# Fitting a helical minibinder to a DUF1893 protein

A phenylalanine sits in a loop of the target, a DUF1893 domain-containing protein from Bacteroidales, where it joins residues from nearby helices in a hydrophobic patch. A 68-residue minibinder lays its first and third helices across this patch.

Target sequence: MMGELVSLLHEGGYSLVLQKDGKIHTFSERGVADLYRLRSENPELLQGAFLADKVVGKGVAALMILGGVAELHADVISEPALSLLAESPVRVSYGEKVPSIRNRARTGFCPLETLCKDAKTAAQCLPLIDEFVNSMKK

Starting binder sequence: SMYEQFRIILRDFLEGFKDDEEALNEFYNEFIEKLEKKSDFDERISLIMRAFYEGEIDDPEDLWEYVR

A model of the two together, with the target as the first chain:
């Protein structure tokens, strides 16, 4: 099951592949965009879902936890993201663990990794993510 | 606040490129000073935040266009 999602993620060039109730959904947005939108518009899709994701930082991890994701495979996961997930029921596997999600020269740049640095729980990350996403609207 | 988040992100970005703390502080202070003088400074911060998020800023010199 997870192996099939990971294969699709890589072969299809997606950033996120999600399986819920036997149906597969694919996404190509960077960062938290797809998860943030799903959480507000289709929260039922996240609950109990299986996710394969290319790059998982702390902000992405927080949204997965709050969404009730059952299992995650990450190509790249940051140590802060993994620490957050370790306190949750989410089952996690990964290809590469990095100290943090950084700029493009190092594994990609994610401002939310910086902003959520001191948050201890997924719930504490959410207002920081909300504020950041709202700051980008014109 | 958006400005507080912006300053945190900006400082962290610059730390990836600095060779010494004095050079970093000079760049940061000059940039903030020029940005704060703009009457549409909130809109410019929003544009910079989106540019960071989308990976469009690869070098500190890319920042100067936002305070032109």
């Amino acid at each position: 099951m997870m192996g099939e999602l990971v294969s699709l993620l890589h072969e299809g060039g997606y950033s996120l592949v999600l399986q819920k109730d036997g149906k597969i959904h694919t996404f190509s947005e960077r960062g938290v965009a797809d998860l943030y939108r799903l959480r507000s518009e289709n929260p039922e899709l996240l609950q109990g879902a299986f996710l394969a994701d290319k790059v998982v930082g702390k902000g992405v991890a927080a949204l997965m936890i709050l969404g009730g994701v059952a299992e995650l495979h990450a190509d790249v996961i940051s140590e802060p993201a993994l620490s957050l997930l370790a306190e949750s029921p989410v089952r996690v596997s990964y290809g590469e663990k990095v100290p943090s999600i950084r700029n493009r020269a190092r594994t990609g740049f994610c401002p939310l990794e910086t902003l959520c640095k001191d948050a201890k729980t997924a719930a504490q990350c959410l207002p920081l993510i909300d504020e950041f996403v709202n700051s980008m609207k014109k | 606040s958006m400005y507080e988040q912006f300053r945190i992100i900006l400082r962290d970005f610059l730390e990836g490129f600095k060779d010494d703390e004095e050079a970093l502080n000079e760049f940061y202070n000059e940039f903030i000073e020029k940005l704060e003088k703009k009457s549409d400074f909130d809109e410019r911060i929003s544009l910079i935040m989106r540019a960071f998020y989308e990976g469009e800023i690869d070098d500190p010199e890319d920042l100067w266009e936002y305070v032109r």

All structures and changes in binding described here are computed predictions, with nothing measured at the bench. Each mutant is built on the baseline, the best design up to that point, and compared with it. Replacements are always in the binder.

## The rim and the center of the patch

What happens when D58E and D59N alter a binder loop? Asp58 only grazes the target's Arg104, and Asp59 has no lasting contact. The mutant ranks about level with the baseline and is not kept. Neither new residue settles against the target, so the loop probably lies too far out for such mild changes to matter.

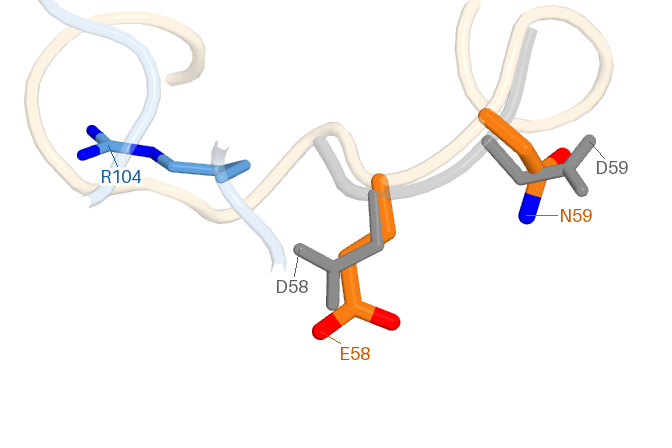
D58E and D59N near the target's Arg104, with old side chains in gray, new ones in orange and target residues in blue. Here and below, any dashes link polar atoms that lie close in one sampled model; only those that persist from model to model count as bonds in the text.

How do Q5W and Y53F fare together? On helix 1, Gln5 lies against the target's Leu115, Glu131 and Phe132 and hydrogen-bonds to the backbone of Leu128 and Phe132. On helix 3, Tyr53 hydrogen-bonds to the target backbone at Arg30, Val32 and Ala33 while touching Gly31, Phe132 and Met136.

Predicted binding is much weaker. The binder shifts, Trp5 touches only Leu115, and binder residues 1, 2 and 8 lose contacts. Phe53 finds a broad hydrophobic surface, including the target's Tyr36, Leu112 and Val133, and makes a main-chain bond to Val32, while the binder's Glu54 pairs with the target's Arg37. These gains apparently cannot repay the lost side-chain hydrogen bonds, though the effects of the two replacements cannot be separated.

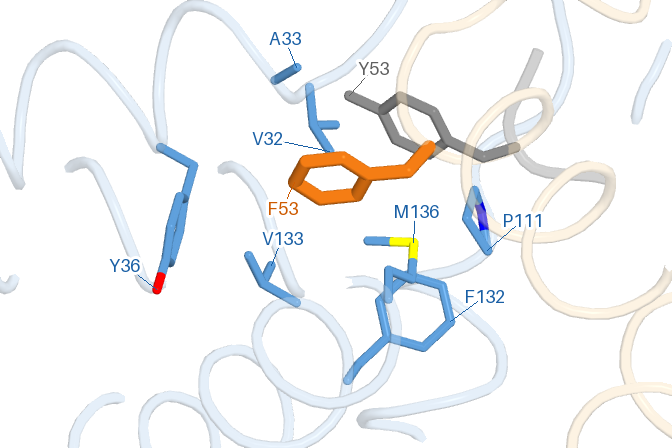
Y53F among the target's Val32, Ala33, Tyr36, Phe132, Val133 and Met136.

What about F17L in helix 1 and E56R in a loop? Neither Phe17 nor Glu56 touches the target consistently. The mutant ranks far lower. The new residues also stay clear, and although the binder's Tyr53 gains packing against the target's Ala33, the binder's N-terminal end loses hydrogen bonds to the target's Glu131 and Leu128. Direct contacts do not explain this; altered internal packing or the charge reversal might.

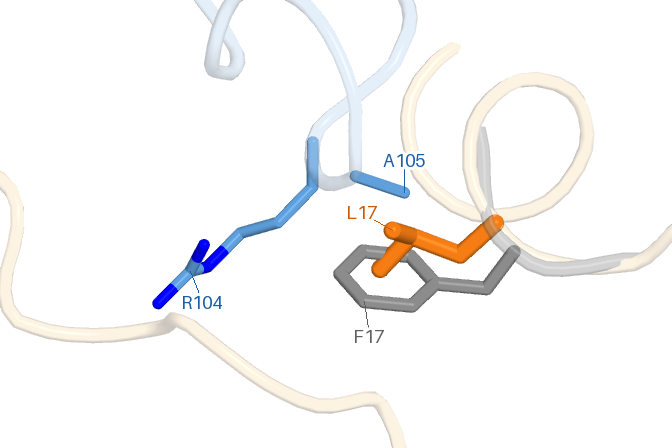
F17L near the target's Arg104 and Ala105, with the old binder laid onto the new pose.

What do F52M and Y53W do to the aromatic pair on helix 3? Phe52 rests on Phe109, the target's loop phenylalanine, while Tyr53 reaches the target backbone around Val32. The change is predicted to destabilize the complex severely. No reliable binding arrangement emerges, so new contacts cannot be assigned. Methionine gives up a flat ring, and tryptophan is bulkier than tyrosine and lacks its hydroxyl; either could spoil the fit.

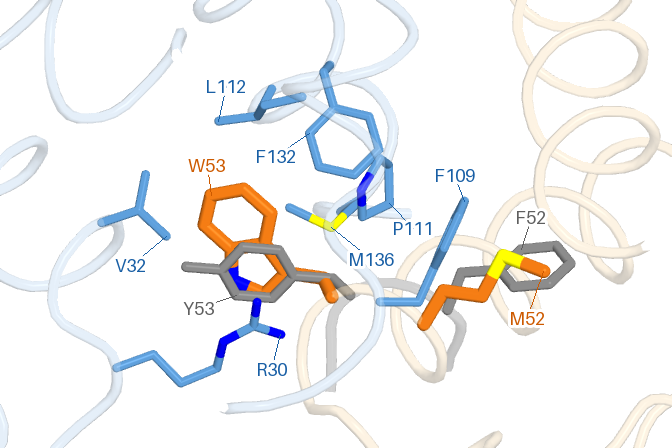
Y53W and F52M with the target's Arg30, Val32, Phe109, Phe132 and Met136.

How does helix 1 respond to I8S and I9D? Ile8 leans on the target's Leu115, and Ile9 nestles among Phe109, Pro111, Leu115 and Phe132. The mutant comes out far behind in the prediction, with no dependable placement on the target. Burying a charged aspartate among oily side chains is a likely cost, and the serine may add to it.

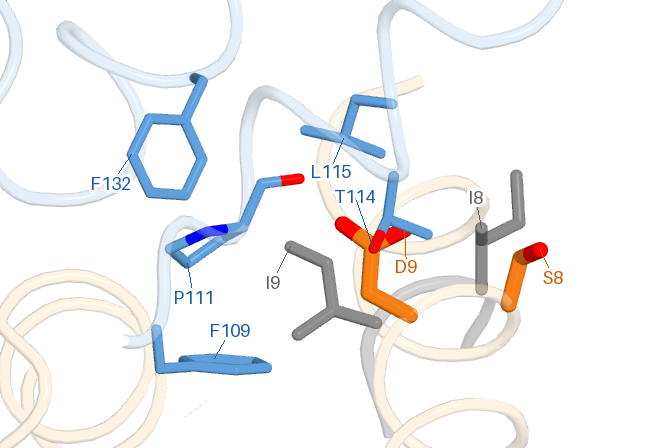
I9D and I8S beside the target's Phe109, Pro111, Thr114, Leu115 and Phe132, with the mutant laid onto the earlier design's pose.

What if I9Y is paired with F52V? Ile9 sits in the hydrophobic patch, and both it and Phe52 touch the target's Phe109. The pair is predicted to weaken binding greatly, and the binder's position is again uncertain. Tyrosine may crowd the patch while valine leaves Phe109 poorly covered.

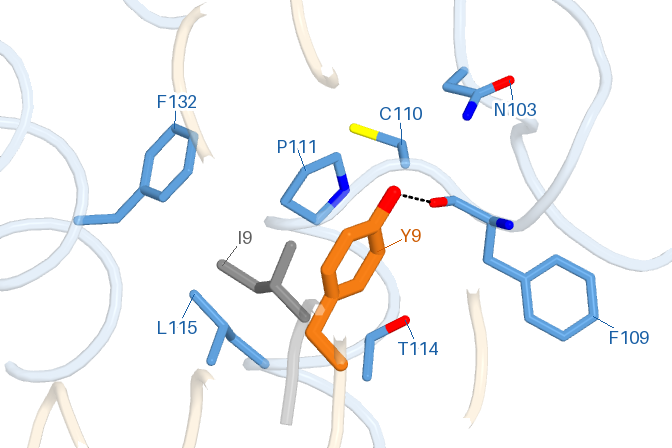
I9Y with the target's Phe109, Pro111, Thr114, Leu115 and Phe132.

## Along the target's C-terminal helix

What is the effect of S46Q? Ser46, on helix 3, hydrogen-bonds to the backbone of the target's Ser135. The mutant ranks lower. Gln46 loses that bond and merely brushes the target's Ser135 and Lys138, suggesting that the longer side chain overshoots a partner that serine reaches easily.

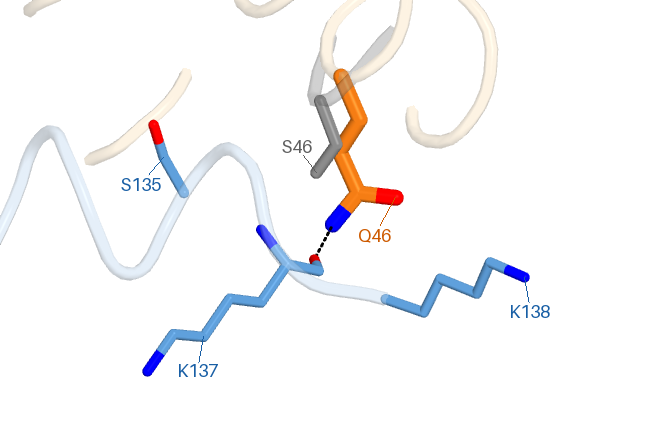
S46Q beside the target's Ser135, Lys137 and Lys138.

How do Q5M and F41M compare with the baseline? Gln5 combines packing with bonds to the target backbone, whereas Phe41 on helix 3 has no regular partner on the target. Predicted binding is weaker. Met5 still lies against Leu115, Glu131 and Phe132 but cannot make the amide's bonds, and binder residues 1, 2 and 8 lose contacts. The missing amide may loosen this end of the helix, although Met41, still away from the target, could act indirectly.

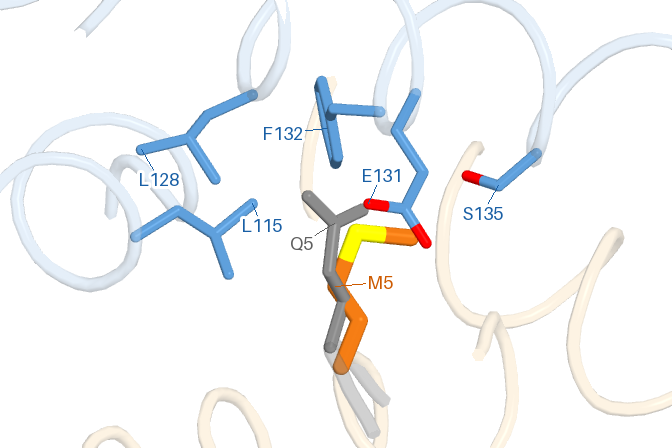
Q5M with the target's Leu115, Leu128, Glu131, Phe132 and Ser135.

What follows from R50A and Y53T? Both Arg50 and Tyr53 press against the target's Met136, and the tyrosine also spans the gap to the backbone around Val32. The mutant ranks far lower, and its docking cannot be trusted. Alanine and threonine are probably too short to cover Met136 or bridge that gap.

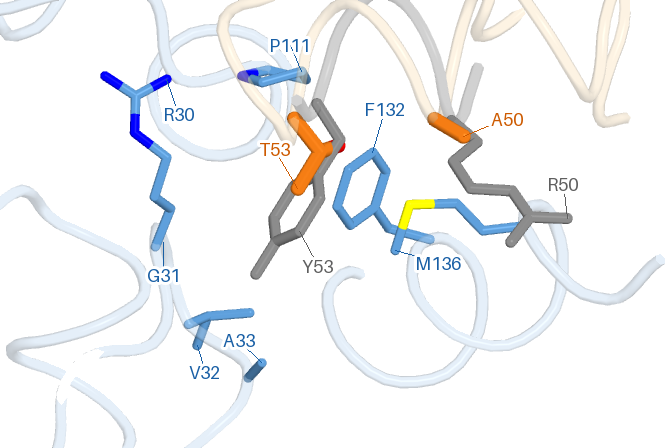
Y53T and R50A with the target's Arg30, Gly31, Val32, Ala33, Phe132 and Met136.

## Helix 1 and the target's Phe109 loop

What do D12A and G16Q do on helix 1? Asp12 touches and hydrogen-bonds to the target's Thr114, while Gly16 makes no sustained contact. The mutant comes out ahead in the prediction and replaces the starting design as the baseline.

Ala12 gives up the hydrogen bond but stays against Thr114, and both new residues reach Phe109. The binder's Glu54 also gains a salt bridge to the target's Arg30. Better coverage of the ring is a plausible reason, as is the greater helix propensity of both new residues, but neither replacement can be credited alone.

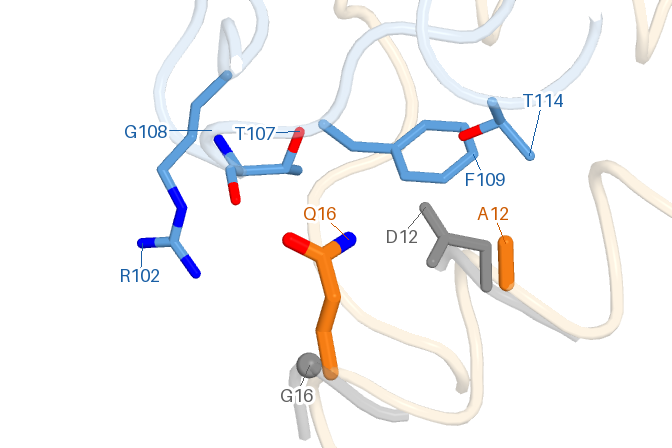
D12A and G16Q with the target's Arg102, Thr107, Gly108, Phe109 and Thr114.

How does Q5M behave by itself on this baseline? Gln5 still bonds to the backbone of the target's Leu128 and Phe132. The replacement is predicted to weaken binding. Met5 keeps the packing without the bonds; the binder's Ile8 leaves the target's Leu115, and its Met49 picks up the target's Ser135. In this setting, the amide seems to supply something that a nonpolar chain of similar length does not.

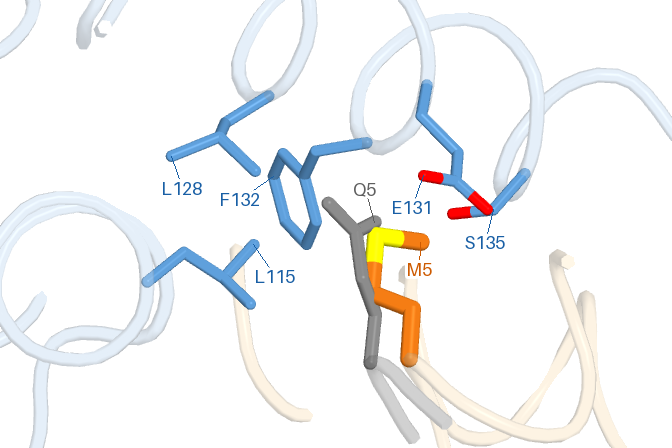
Q5M among the target's Leu115, Leu128, Glu131, Phe132 and Ser135.

And what does F52V do alone? Phe52 meets the target's Phe109 ring against ring. Predicted binding is far weaker. Val52 still touches Phe109, but the neighboring Tyr53 loses its bond to the target's Arg30 and gains contact with Pro111. The larger ring likely both covers Phe109 and helps position the tyrosine, so a contact can persist while contributing much less.

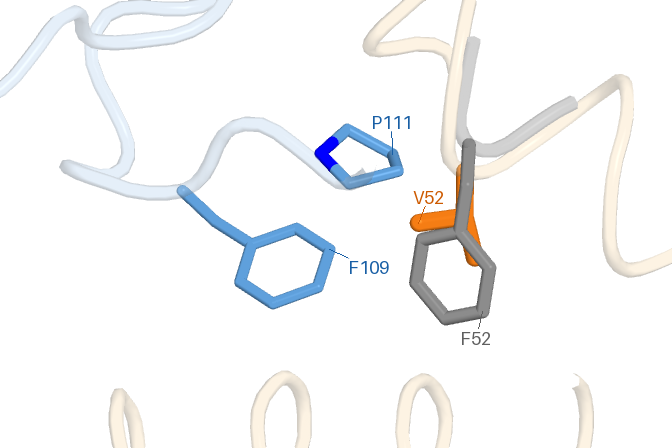
F52V beside the target's Phe109 and Pro111.

What does S1N do at the binder's tip? Ser1 hydrogen-bonds through its backbone to the target's Glu131. Predicted binding is essentially unchanged, and serine stays. Asn1 makes the same bond, as expected for an interaction that does not use the side chain.

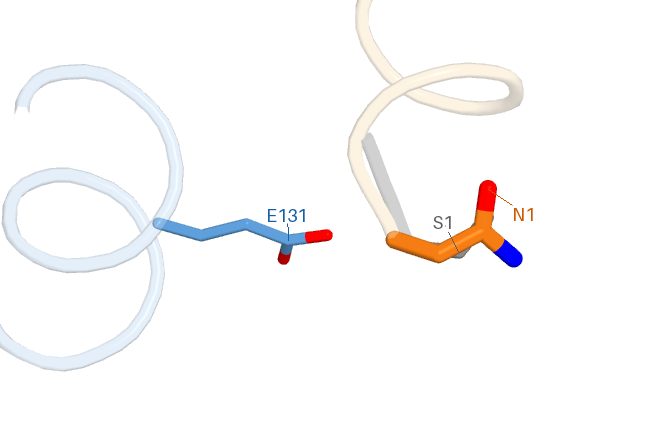
S1N next to the target's Glu131.

How does the patch take I9L, which moves a branch of the side chain? Ile9 contacts the target's Phe109, Pro111, Leu115 and Phe132. The replacement is predicted to stabilize the complex and joins the baseline. Leu9 keeps those partners and adds Thr114. Its shape appears to fill the space better without the charge of aspartate or the bulk of tyrosine, and leucine also suits a helix well.

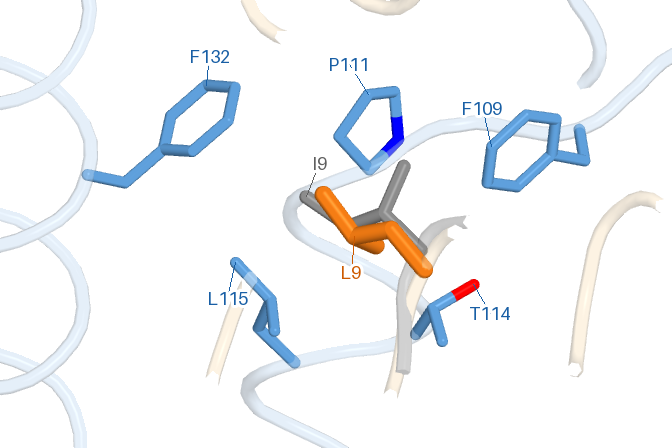
I9L among the target's Phe109, Pro111, Thr114, Leu115 and Phe132.

What about I8T, next door? Ile8 touches only the target's Leu115. The mutant ranks about the same and is not carried forward. Thr8 preserves the contact, perhaps through its methyl group, which suggests that this edge position tolerates some polarity.

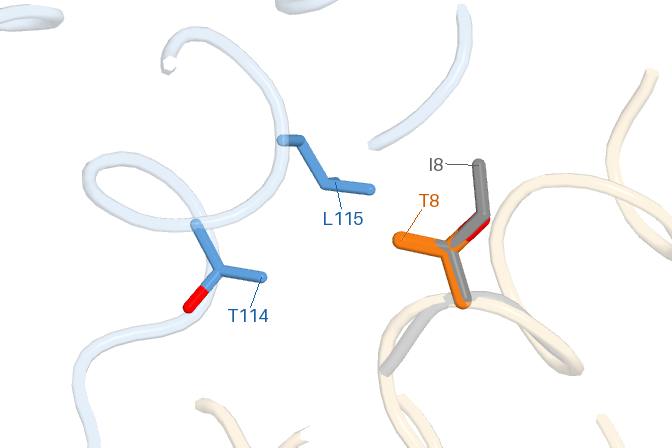
I8T beside the target's Thr114 and Leu115.

What happens when M2K accompanies Q5M? Met2 rests on the target's Ser135 and bonds through its backbone to Glu131, while Gln5 bonds to the backbone of Leu128 and Phe132. The prediction is roughly a tie, so the baseline stands. Lys2 keeps the contacts of Met2. Met5 loses the hydrogen bonds but now also packs against Leu128, and the binder's Ile8 again parts from Leu115. The extra packing, Lys2 or the presence of Leu9 might offset the earlier cost of Q5M; the contacts do not settle which.

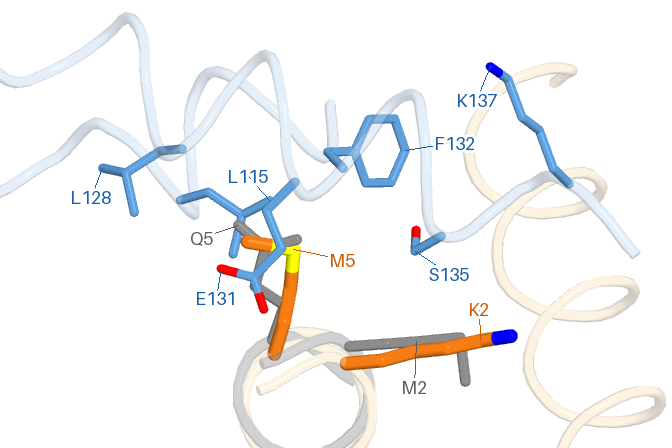
Q5M and M2K with the target's Leu115, Leu128, Glu131, Phe132, Ser135 and Lys137.

## The whole interface

The best design carries D12A, G16Q and I9L. It ranks far higher than the start, and its interface is predicted with confidence.

Final binder sequence: SMYEQFRILLRAFLEQFKDDEEALNEFYNEFIEKLEKKSDFDERISLIMRAFYEGEIDDPEDLWEYVR

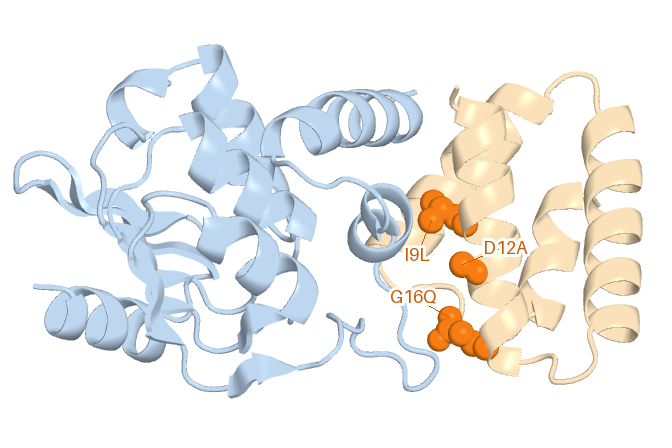
The final complex, with the target in pale blue, the binder in pale orange and the side chains changed by I9L, D12A and G16Q as orange spheres.

In this complex, the binder's Phe13 meets the target's Phe109, and its Phe17 meets Thr107. Ala12 and Gln16 are no longer among the steady contacts, so their benefit may lie partly in shaping helix 1.

The predictions favor a hydrophobic center over the target's Phe109, Leu115 and Phe132, with leucine at binder position 9 and phenylalanine at 52, supported by Met49. They favor keeping tyrosine at 53, where it both packs and bonds to the target backbone, although it is only ever replaced alongside another residue. Around this center they prefer a short serine at 46, the Ala12 and Gln16 pair, and usually glutamine at 5, with Arg50 against the target's Met136 and Glu54 opposite its Arg30. Positions 1, 8, 58 and 59 accept the mild replacements N, T, E and N, respectively.

The predictions argue against shrinking Phe52 or lengthening Ser46 and, from paired replacements, against charge or a bulky ring at 9. Positions 17 and 56 also call for care, because changing them together sharply weakens predicted binding even when neither is in steady contact with the target.